Side-chain swaps in a nanobody against a bacterial Smr domain-containing protein

The target, an Smr domain-containing protein from bacteria: MVKIKRETYTLEMQDVKTETRLDLHEKRVHEVEELLSKFIDRAIINDLERLVVIHGKGSGRVQREVWRYLESNPAVSSYEFAGTREGSYGATVVILK

The starting nanobody, numbered sequentially along the chain: DVQLVESGGGSVQAGGSLRLSCAASGKTFLGLLVGWFRQAPGKEREGVAAGNFLIDKLYYADSVKGRFTVSLDNAENTVYLQMNSLKPEDTALYYCAAARPGLGDPLSPERYDYWGQGTQVTVSS

Structure prediction before any mutation:
């Protein structure tokens, strides 16, 4: 089942809502690492397993930076292009450990 | 599902070259971790080369560095293994494999979900 961007979860230690989708398609390459690392860190705190990162298709620069970051992050078990209902080649599904 | 078909195997004299091809259907190689493995009789399957071509990250076993090159033709959805300066020790059944990129050694067979049938490479003295 595709997780909807607006779905939220509360942390045990604090009452904080958490997104399972991150939209980076309007961002610049240099913004990717900070935004994606914070998103994944929050997802880990909330014990989430499956995330969707929207990066767009365009020139592919944001997409490649997203994949480079995911490849280097030890919390990431695997990643792949999303299916047609989740943005296809404009988005990436991330599976955490 | 991904289906993989290797081709280009054969017999060659030591010092010669061969190029193996791996064609895929079902998914594009650009979005996969792609690996080449080999298995000689009585030995375990071992990783030879691998690539995550979207981020230009390539991996080679020490025994083949400088001699083998992996590349992608994205238009044909085909990965190649160019094998130069071949040695009798390179004789083996060669396999193409694919997986989702992520955690794990790219040259470990356990890392891979999809496998081809193999193509024989024989290098004579």
């Amino acid at each position: 089942m595709v997780k909807i961007k607006r779905e939220t979860y509360t942390l045990e230690m604090q009452d904080v809502k958490t997104e399972t989708r991150l939209d980076l398609h309007e961002k610049r390459v240099h913004e990717v690492e900070e935004l994606l690392s914070k998103f994944i860190d929050r997802a880990i705190i909330n014990d989430l397993e499956r995330l969707v990162v929207i990066h767009g298709k365009g020139s592919g620069r944001v997409q490649r930076e997203v994949w480079r970051y995911l490849e280097s992050n030890p919390a990431v078990s695997s990643y792949e292009f999303a299916g047609t209902r989740e943005g296809s080649y404009g988005a990436t599904v991330v599976i955490l450990k | 599902d991904v289906q993989l078909v290797e081709s280009g195997g054969g017999s060659v004299q030591a010092g010669g070259s061969l190029r193996l091809s791996c064609a895929a259907s079902g998914k594009t190689f650009l979005g996969l971790l792609v690996g080449w493995f080999r298995q000689a009789p009585g030995k375990e399957r071992e990783g030879v080369a691998a690539g995550n071509f979207l981020i230009d990250k390539l991996y080679y076993a020490d025994s083949v560095k400088g001699r083998f090159t992996v590349s992608l033709d994205n238009a044909e959805n085909t990965v190649y293994l160019q094998m130069n300066s071949l040695k009798p020790e390179d004789t083996a059944l060669y396999y193409c494999a694919a997986a989702r990129p992520g955690l794990g050694d790219p040259l470990s067979p356990e890392r891979y979900d999809y496998w081809g049938q193999g193509t024989q490479v024989t290098v004579s003295s």

All structures here are computed, and each effect on binding is a model's judgement of the interface, not a measurement.

Candidate 1. The nanobody receives tryptophan in place of Tyr59 (CDR2) and aspartate in place of Gly102 (CDR3). Tyr59 hydrogen-bonds to the target's Glu71, while Gly102 grazes Glu71 and the strand from Ser77 to Tyr79. The result is a large predicted loss, with no reliable pose. Aspartate near Glu71 could be repelled, but the two swaps cannot be judged separately.

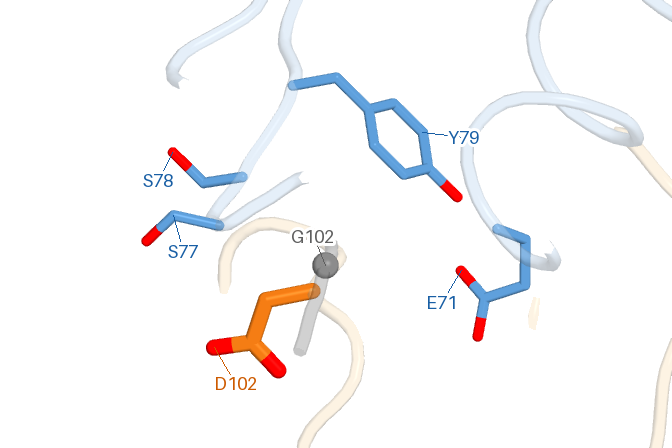
Aspartate in place of Gly102 near target Glu71, Ser77, Ser78 and Tyr79, with the old residue gray, the new one orange and the target blue. Here and below, any dashes link polar atoms that lie close in one sampled model; the description keeps to bonds found in a majority of the models.

Candidate 2. Tyrosines go in place of both Leu30 and Gly31 in CDR1. Each old residue brushes the target's Trp67, and Gly31 also brushes Phe81. This is a much poorer predicted binder than the starting design, and the model cannot place it with confidence. Two adjacent rings may be more than this loop can accommodate.

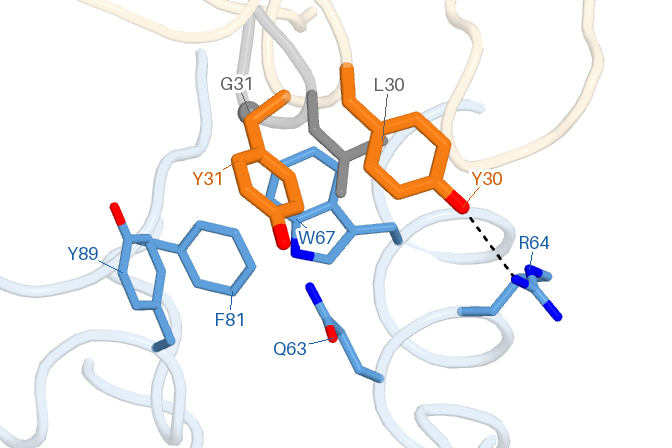
Tyrosines in place of Leu30 and Gly31, with target Trp67, Phe81 and Tyr89.

Candidate 3. CDR2 takes phenylalanine in place of Asn52 and threonine in place of Ile55. Asn52 hydrogen-bonds to the target's Tyr79, and Ile55 rests on its helix at Trp67, Arg68 and Glu71. Predicted affinity decreases sharply, and no dependable pose emerges. Phenylalanine cannot make asparagine's side-chain bond and threonine offers less nonpolar surface, so either could be responsible.

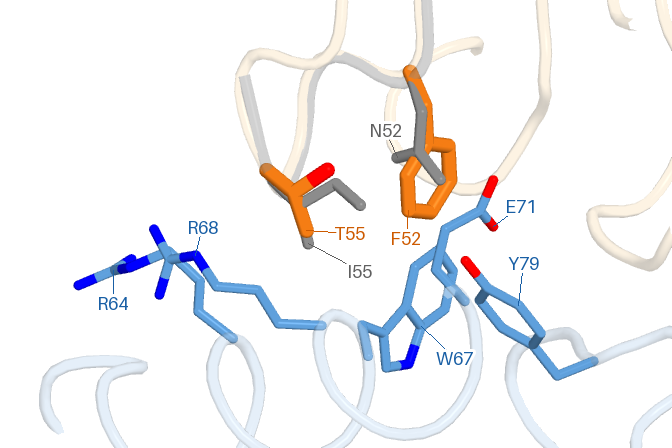
Phenylalanine in place of Asn52 and threonine in place of Ile55, overlaid on the earlier pose beside target Trp67, Arg68, Glu71 and Tyr79.

Candidate 4. The swaps are glutamine in place of Gly31, which lightly touches the target's Trp67 and Phe81, and tyrosine in place of Leu54, a CDR2 residue lying against target Gln63, Arg64, Trp67 and Phe81. The pair is predicted to weaken binding. Yet Gln31 gains a hydrogen bond to the target's Tyr89, and Tyr54 keeps leucine's partners while bonding to Gln63. The contacts do not explain the loss.

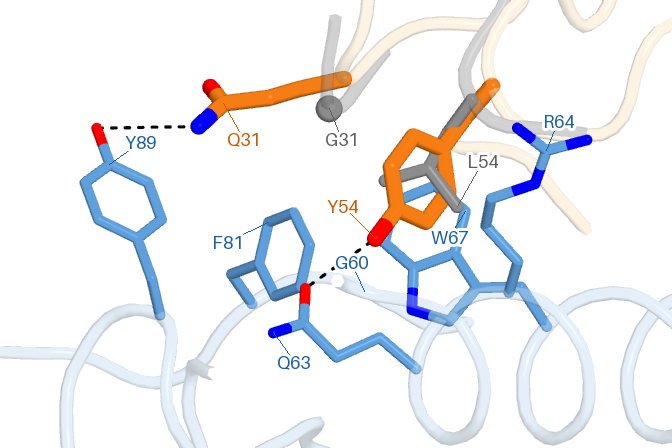
Glutamine in place of Gly31 and tyrosine in place of Leu54, with target Gln63, Trp67, Phe81 and Tyr89.

Candidate 5. The same two positions, both beside the target's Trp67 and Phe81, now take lysine in place of Gly31 and phenylalanine in place of Leu54. By the model, this candidate is far less likely to bind, and its placement is uncertain. A charged lysine may sit poorly on that aromatic patch, though it is not tested alone. The starting design remains the current lead.

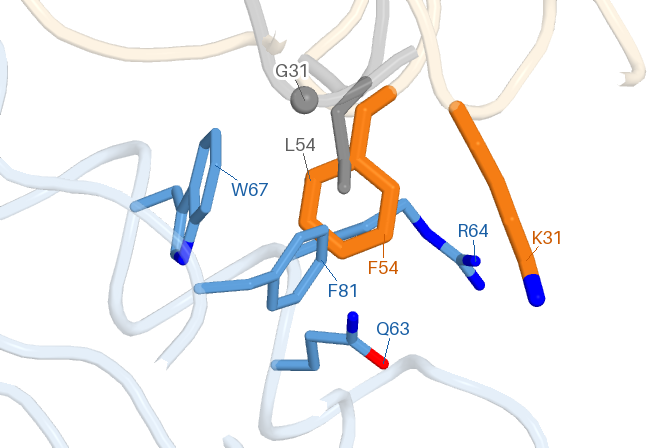
Lysine in place of Gly31 and phenylalanine in place of Leu54, with target Gln63, Arg64, Trp67 and Phe81.

Candidate 6. Phenylalanine in place of Leu54 is paired with leucine in place of Arg100 in CDR3. Leu54 contacts the target's Gln63, Arg64, Trp67 and Phe81, and Arg100 forms a salt bridge with its Glu80. This is a better predicted binder, and it becomes the current lead with both swaps. Phe54 keeps those partners and adds a backbone hydrogen bond to Arg64, while Leu100 trades the salt bridge for packing on target Ser78 and Glu80. A ring plausibly suits the aromatic patch, but neither swap can claim the gain alone.

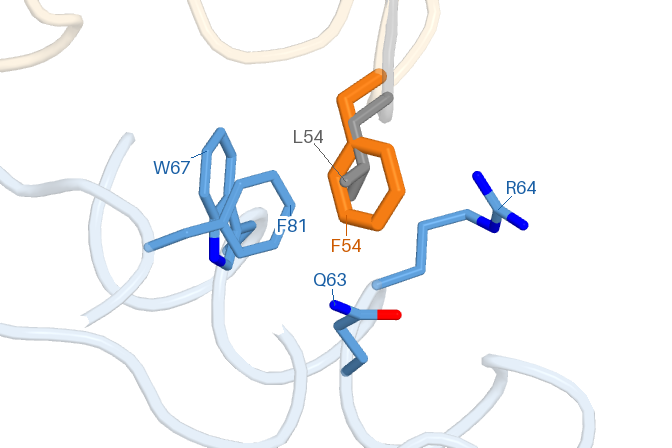
Phenylalanine in place of Leu54, with target Gln63, Arg64, Trp67 and Phe81.

Candidate 7. The current lead receives tyrosine in place of Phe54 and alanine in place of Pro101. Phe54 occupies the target patch around Trp67 and Phe81. Pro101, in CDR3, leans on target Trp67 and Tyr79 and makes a backbone-to-backbone hydrogen bond with Tyr79. Predicted affinity decreases steeply, and the model finds no convincing pose. Either the added hydroxyl or the missing proline ring could be the cause.

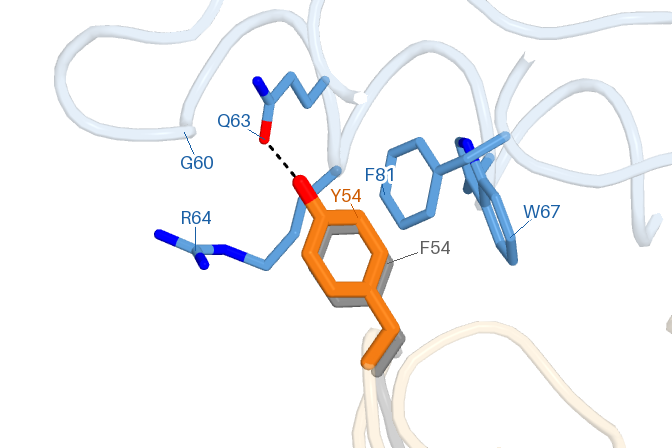
Tyrosine in place of Phe54, with target Gln63, Arg64, Trp67 and Phe81.

Candidate 8. Alanine in place of Pro101 is now the only swap, at the residue that meets the target's Trp67 and Tyr79. It brings a large predicted loss, again without a trustworthy pose, so it could account for candidate 7 by itself. Proline restricts its own backbone, and probably holds CDR3 in shape to pair with the target strand.

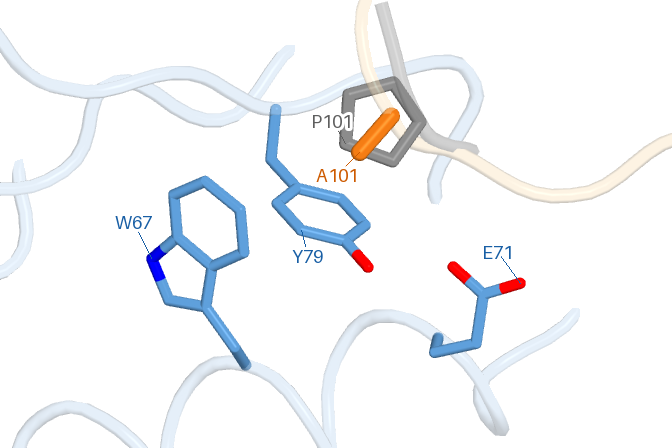
Alanine in place of Pro101, overlaid on the earlier pose beside target Trp67, Glu71 and Tyr79.

Candidate 9. Alanine in place of Pro101, beside the target's Trp67 and Tyr79, is combined with arginine in place of Leu103. That CDR3 leucine packs against target Ser77 and Lys97 and shares a backbone hydrogen bond with Ser77. Binding is predicted to weaken greatly. Both backbone bonds survive, but Ala101 no longer rests on Trp67 and Arg103 loses leucine's packing. Arginine may be unwelcome near Lys97, although the alanine alone could explain the result.

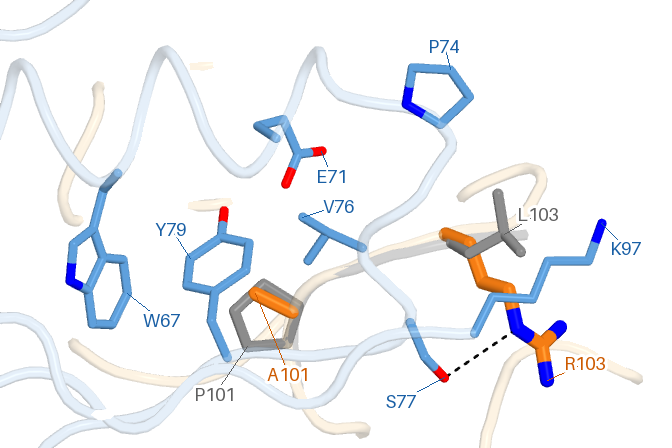
Alanine in place of Pro101 and arginine in place of Leu103, with target Trp67, Ser77, Tyr79 and Lys97.

Candidate 10. Glutamates go in place of Ile55, which lies on the target's Trp67, Arg68 and Glu71, and in place of Leu103, which lies on its Ser77 and Lys97. The model rates this candidate far less likely to bind and settles on no firm pose. Despite the basic target residues nearby, these sites may need nonpolar packing more than a complementary charge.

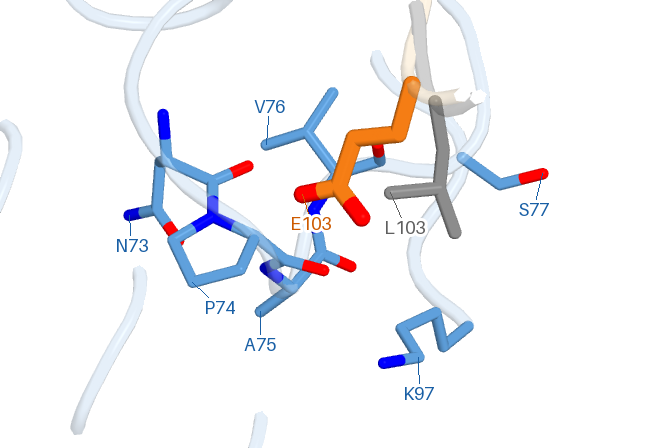
Glutamate in place of Leu103, overlaid on the earlier pose beside target Pro74, Val76, Ser77 and Lys97.

Candidate 11. The single swap is tryptophan in place of Phe54, which contacts the target's Gln63, Arg64, Trp67 and Phe81. Predicted affinity decreases. Trp54 reaches the same residues but lacks the backbone hydrogen bond to Arg64. The larger ring system probably fits the patch less comfortably.

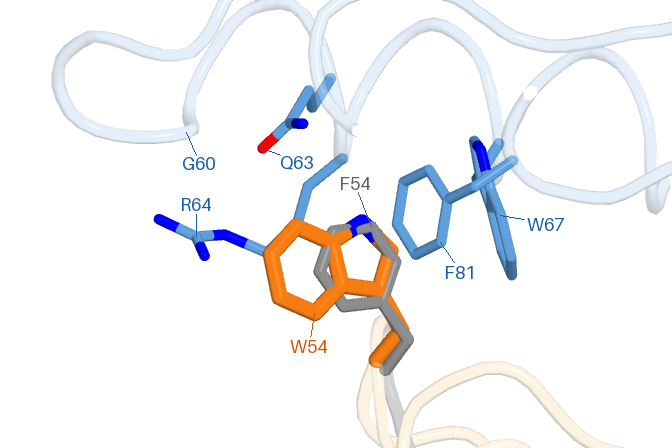
Tryptophan in place of Phe54, with target Gln63, Arg64, Trp67 and Phe81.

Candidate 12. This one carries leucine in place of Asn52, the hydrogen-bond partner of the target's Tyr79, and lysine in place of Gly102, which skims target Glu71 and Val76 to Tyr79. It is a far poorer predicted binder. Leu52 packs on Glu71 without the Tyr79 bond, and Lys102 makes only glancing contact. The nanobody's Arg111 gains a salt bridge to Glu71, but its Ile55 and Tyr59 lose their hold on that residue. Its Leu103 gains contact with target Ser72 while losing the backbone bond to Ser77. Such scattered changes suggest that the whole interface shifts.

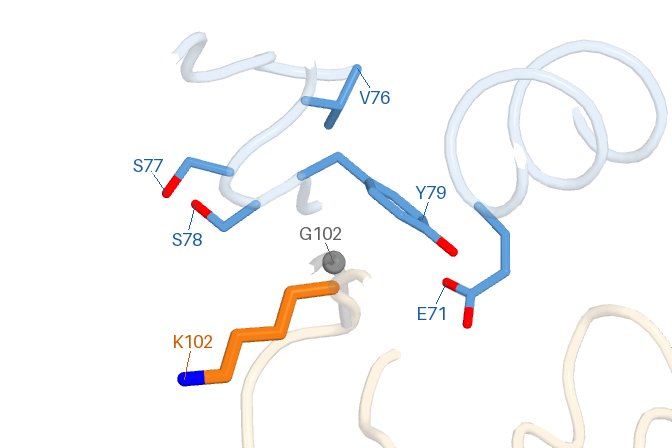
Lysine in place of Gly102, with target Glu71, Val76, Ser77, Ser78 and Tyr79.

Candidate 13. The swaps are valine in place of Gly31, at the edge of the target's Trp67 and Phe81, and tyrosine in place of Pro101, which sits on its Trp67 and Tyr79. A large predicted loss follows, with no credible pose. Removing proline's backbone constraint is a likely cause, and valine's own effect remains unknown.

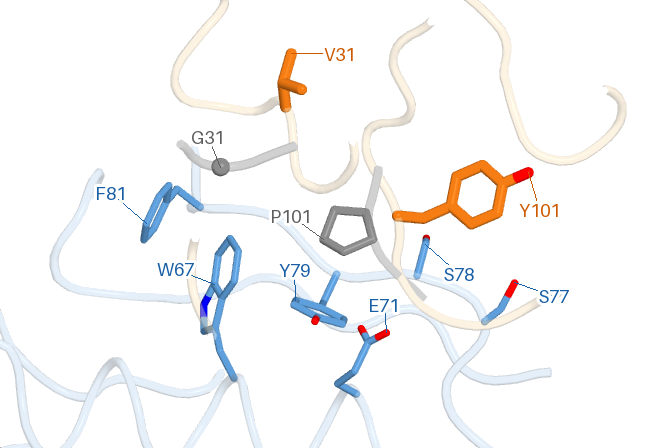
Valine in place of Gly31 and tyrosine in place of Pro101, overlaid on the earlier pose beside target Trp67, Tyr79 and Phe81.

Candidate 14. Arginine returns in place of Leu100, which touches the target's Ser78 and Glu80, along with alanine in place of Pro101, next to its Trp67 and Tyr79. The pair is predicted to weaken binding, though less than the alanine alone. Arg100 packs on Glu80 without a salt bridge, and Ala101 holds Tyr79 but not Trp67. The nanobody's Tyr59 loses its bond to Glu71, while its Thr28 and Leu103 pick up target Tyr89 and Val76, respectively. Arginine seems to soften the loss, which cautions against assuming that leucine drove the gain in candidate 6.

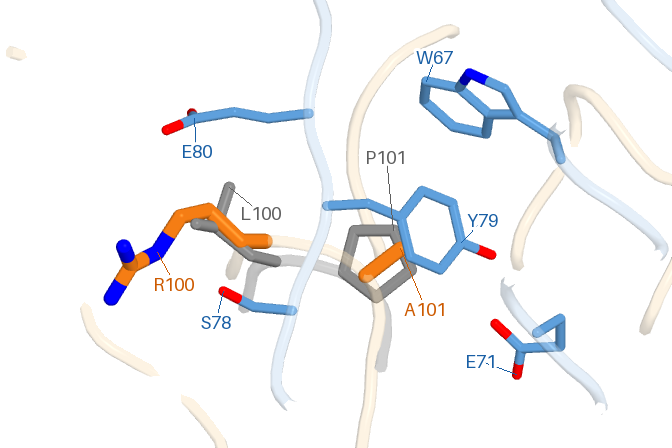
Arginine in place of Leu100 and alanine in place of Pro101, with target Trp67, Ser78, Tyr79 and Glu80.

Candidate 15. The only swap is phenylalanine in place of Leu103, which packs on the target's Ser77 and Lys97 and bonds to the Ser77 backbone. Predicted affinity increases, making this the current lead. Phe103 instead lies against target Ser72, Asn73 and Pro74, and its backbone bond moves to Val76. The nanobody's Asn52 adds a hydrogen bond to Glu71 and its Ile55 reaches Arg64, while Pro101 leaves Trp67. The flat ring appears to find a better seat where the target helix ends in a loop.

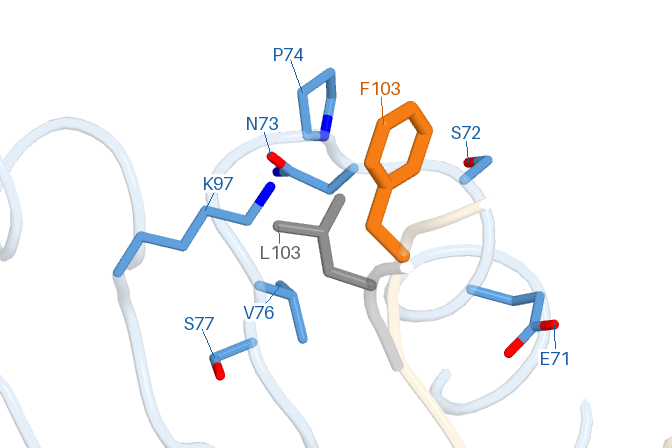
Phenylalanine in place of Leu103, with target Ser72, Asn73, Pro74, Val76, Ser77 and Lys97.

Candidate 16. CDR3 takes glutamine in place of Leu100, which rests on the target's Ser78 and Glu80, and serine in place of Pro101, which packs and bonds with its Tyr79. By the model, binding becomes much less likely. Gln100 hydrogen-bonds to Glu80 but leaves Ser78, Ser101 keeps the Tyr79 contacts, and the nanobody's Ile55 slips off Arg64. These small changes hardly explain so large a loss, which again suggests that proline matters for loop shape.

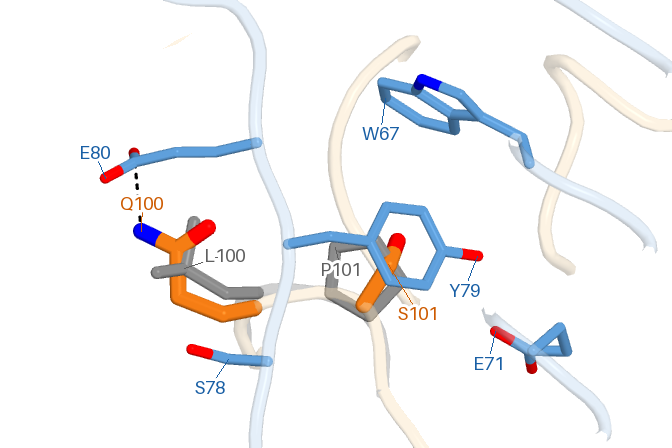
Glutamine in place of Leu100 and serine in place of Pro101, with target Ser78, Tyr79 and Glu80.

Candidate 17. The swaps are phenylalanine in place of Gly31, which just reaches the target's Trp67 and Phe81, and tryptophan in place of Tyr59, which hydrogen-bonds to its Glu71. The result is a predicted gain, and both pass into the current lead. Phe31 packs against target Trp67, Phe81 and Tyr89, while Trp59 lies on Glu71 without the hydrogen bond. Filling the space beside those aromatic residues is a plausible reason, though neither swap is isolated. Trp59 also appeared in candidate 1, so that loss may have come from Asp102 or from the different background.

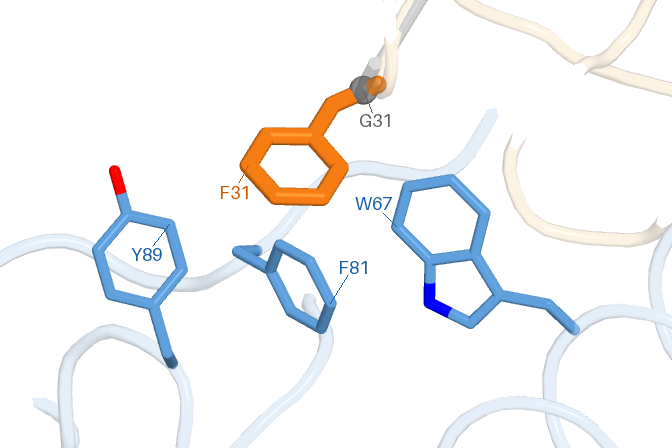
Phenylalanine in place of Gly31, with target Trp67, Phe81 and Tyr89.

Candidate 18. Histidine goes in place of Phe54, which contacts the target's Gln63, Arg64, Trp67 and Phe81, and alanine in place of Pro101, the partner of its Tyr79. This is a much poorer predicted binder, and its pose is unresolved. A smaller, more polar ring may suit the patch less well, but losing the proline could be enough.

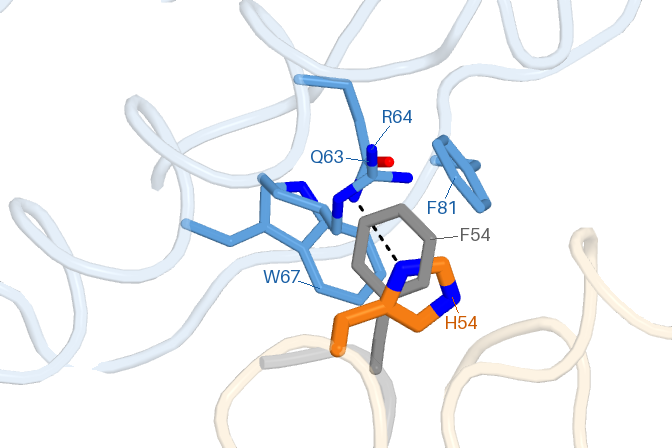
Histidine in place of Phe54, with target Gln63, Arg64, Trp67 and Phe81.

Candidate 17 is the best design overall. It carries Phe31, Phe54, Trp59, Leu100 and Phe103, has a confidently modelled interface, and is a far better predicted binder than the starting nanobody.

Its sequence: DVQLVESGGGSVQAGGSLRLSCAASGKTFLFLLVGWFRQAPGKEREGVAAGNFFIDKLWYADSVKGRFTVSLDNAENTVYLQMNSLKPEDTALYYCAAALPGFGDPLSPERYDYWGQGTQVTVSS

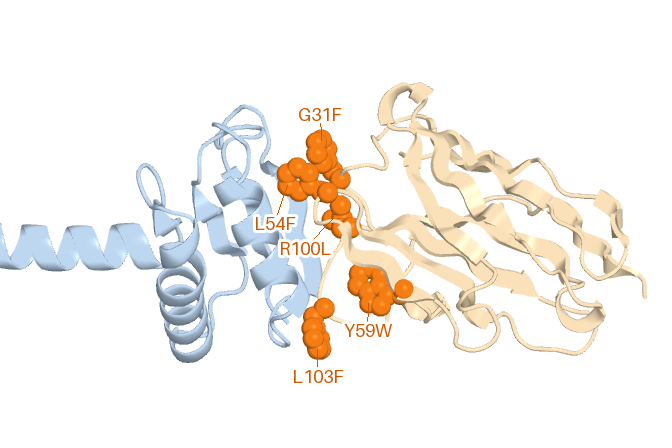
The final complex, with the target pale blue, the nanobody pale orange and the side chains that differ from the start as orange spheres.

The predictions favor a binder that covers the target's aromatic patch with nonpolar rings and pairs its CDR3 backbone with the neighbouring strand. Nanobody Phe31 and Phe54 share target Trp67 and Phe81, and Ile55 and Trp59 lie along the helix. Asn52 supplies hydrogen bonds to target Glu71 and Tyr79. In CDR3, Pro101 bonds to the Tyr79 backbone, Gly102 stays small, and Phe103 sits on target Ser72 to Pro74. Leu100 packs on the strand, although arginine may also serve there.

Single swaps give the firmest predicted preferences: proline over alanine at 101, phenylalanine over leucine at 103, and phenylalanine over tryptophan at 54. On the weaker evidence of paired swaps, the predictions disfavor charges at 31, 55, 102 and 103, polar rings at 54, and nonpolar replacements for Asn52. Above all, they favor keeping Pro101, since every candidate without it is a poorer predicted binder than its lead.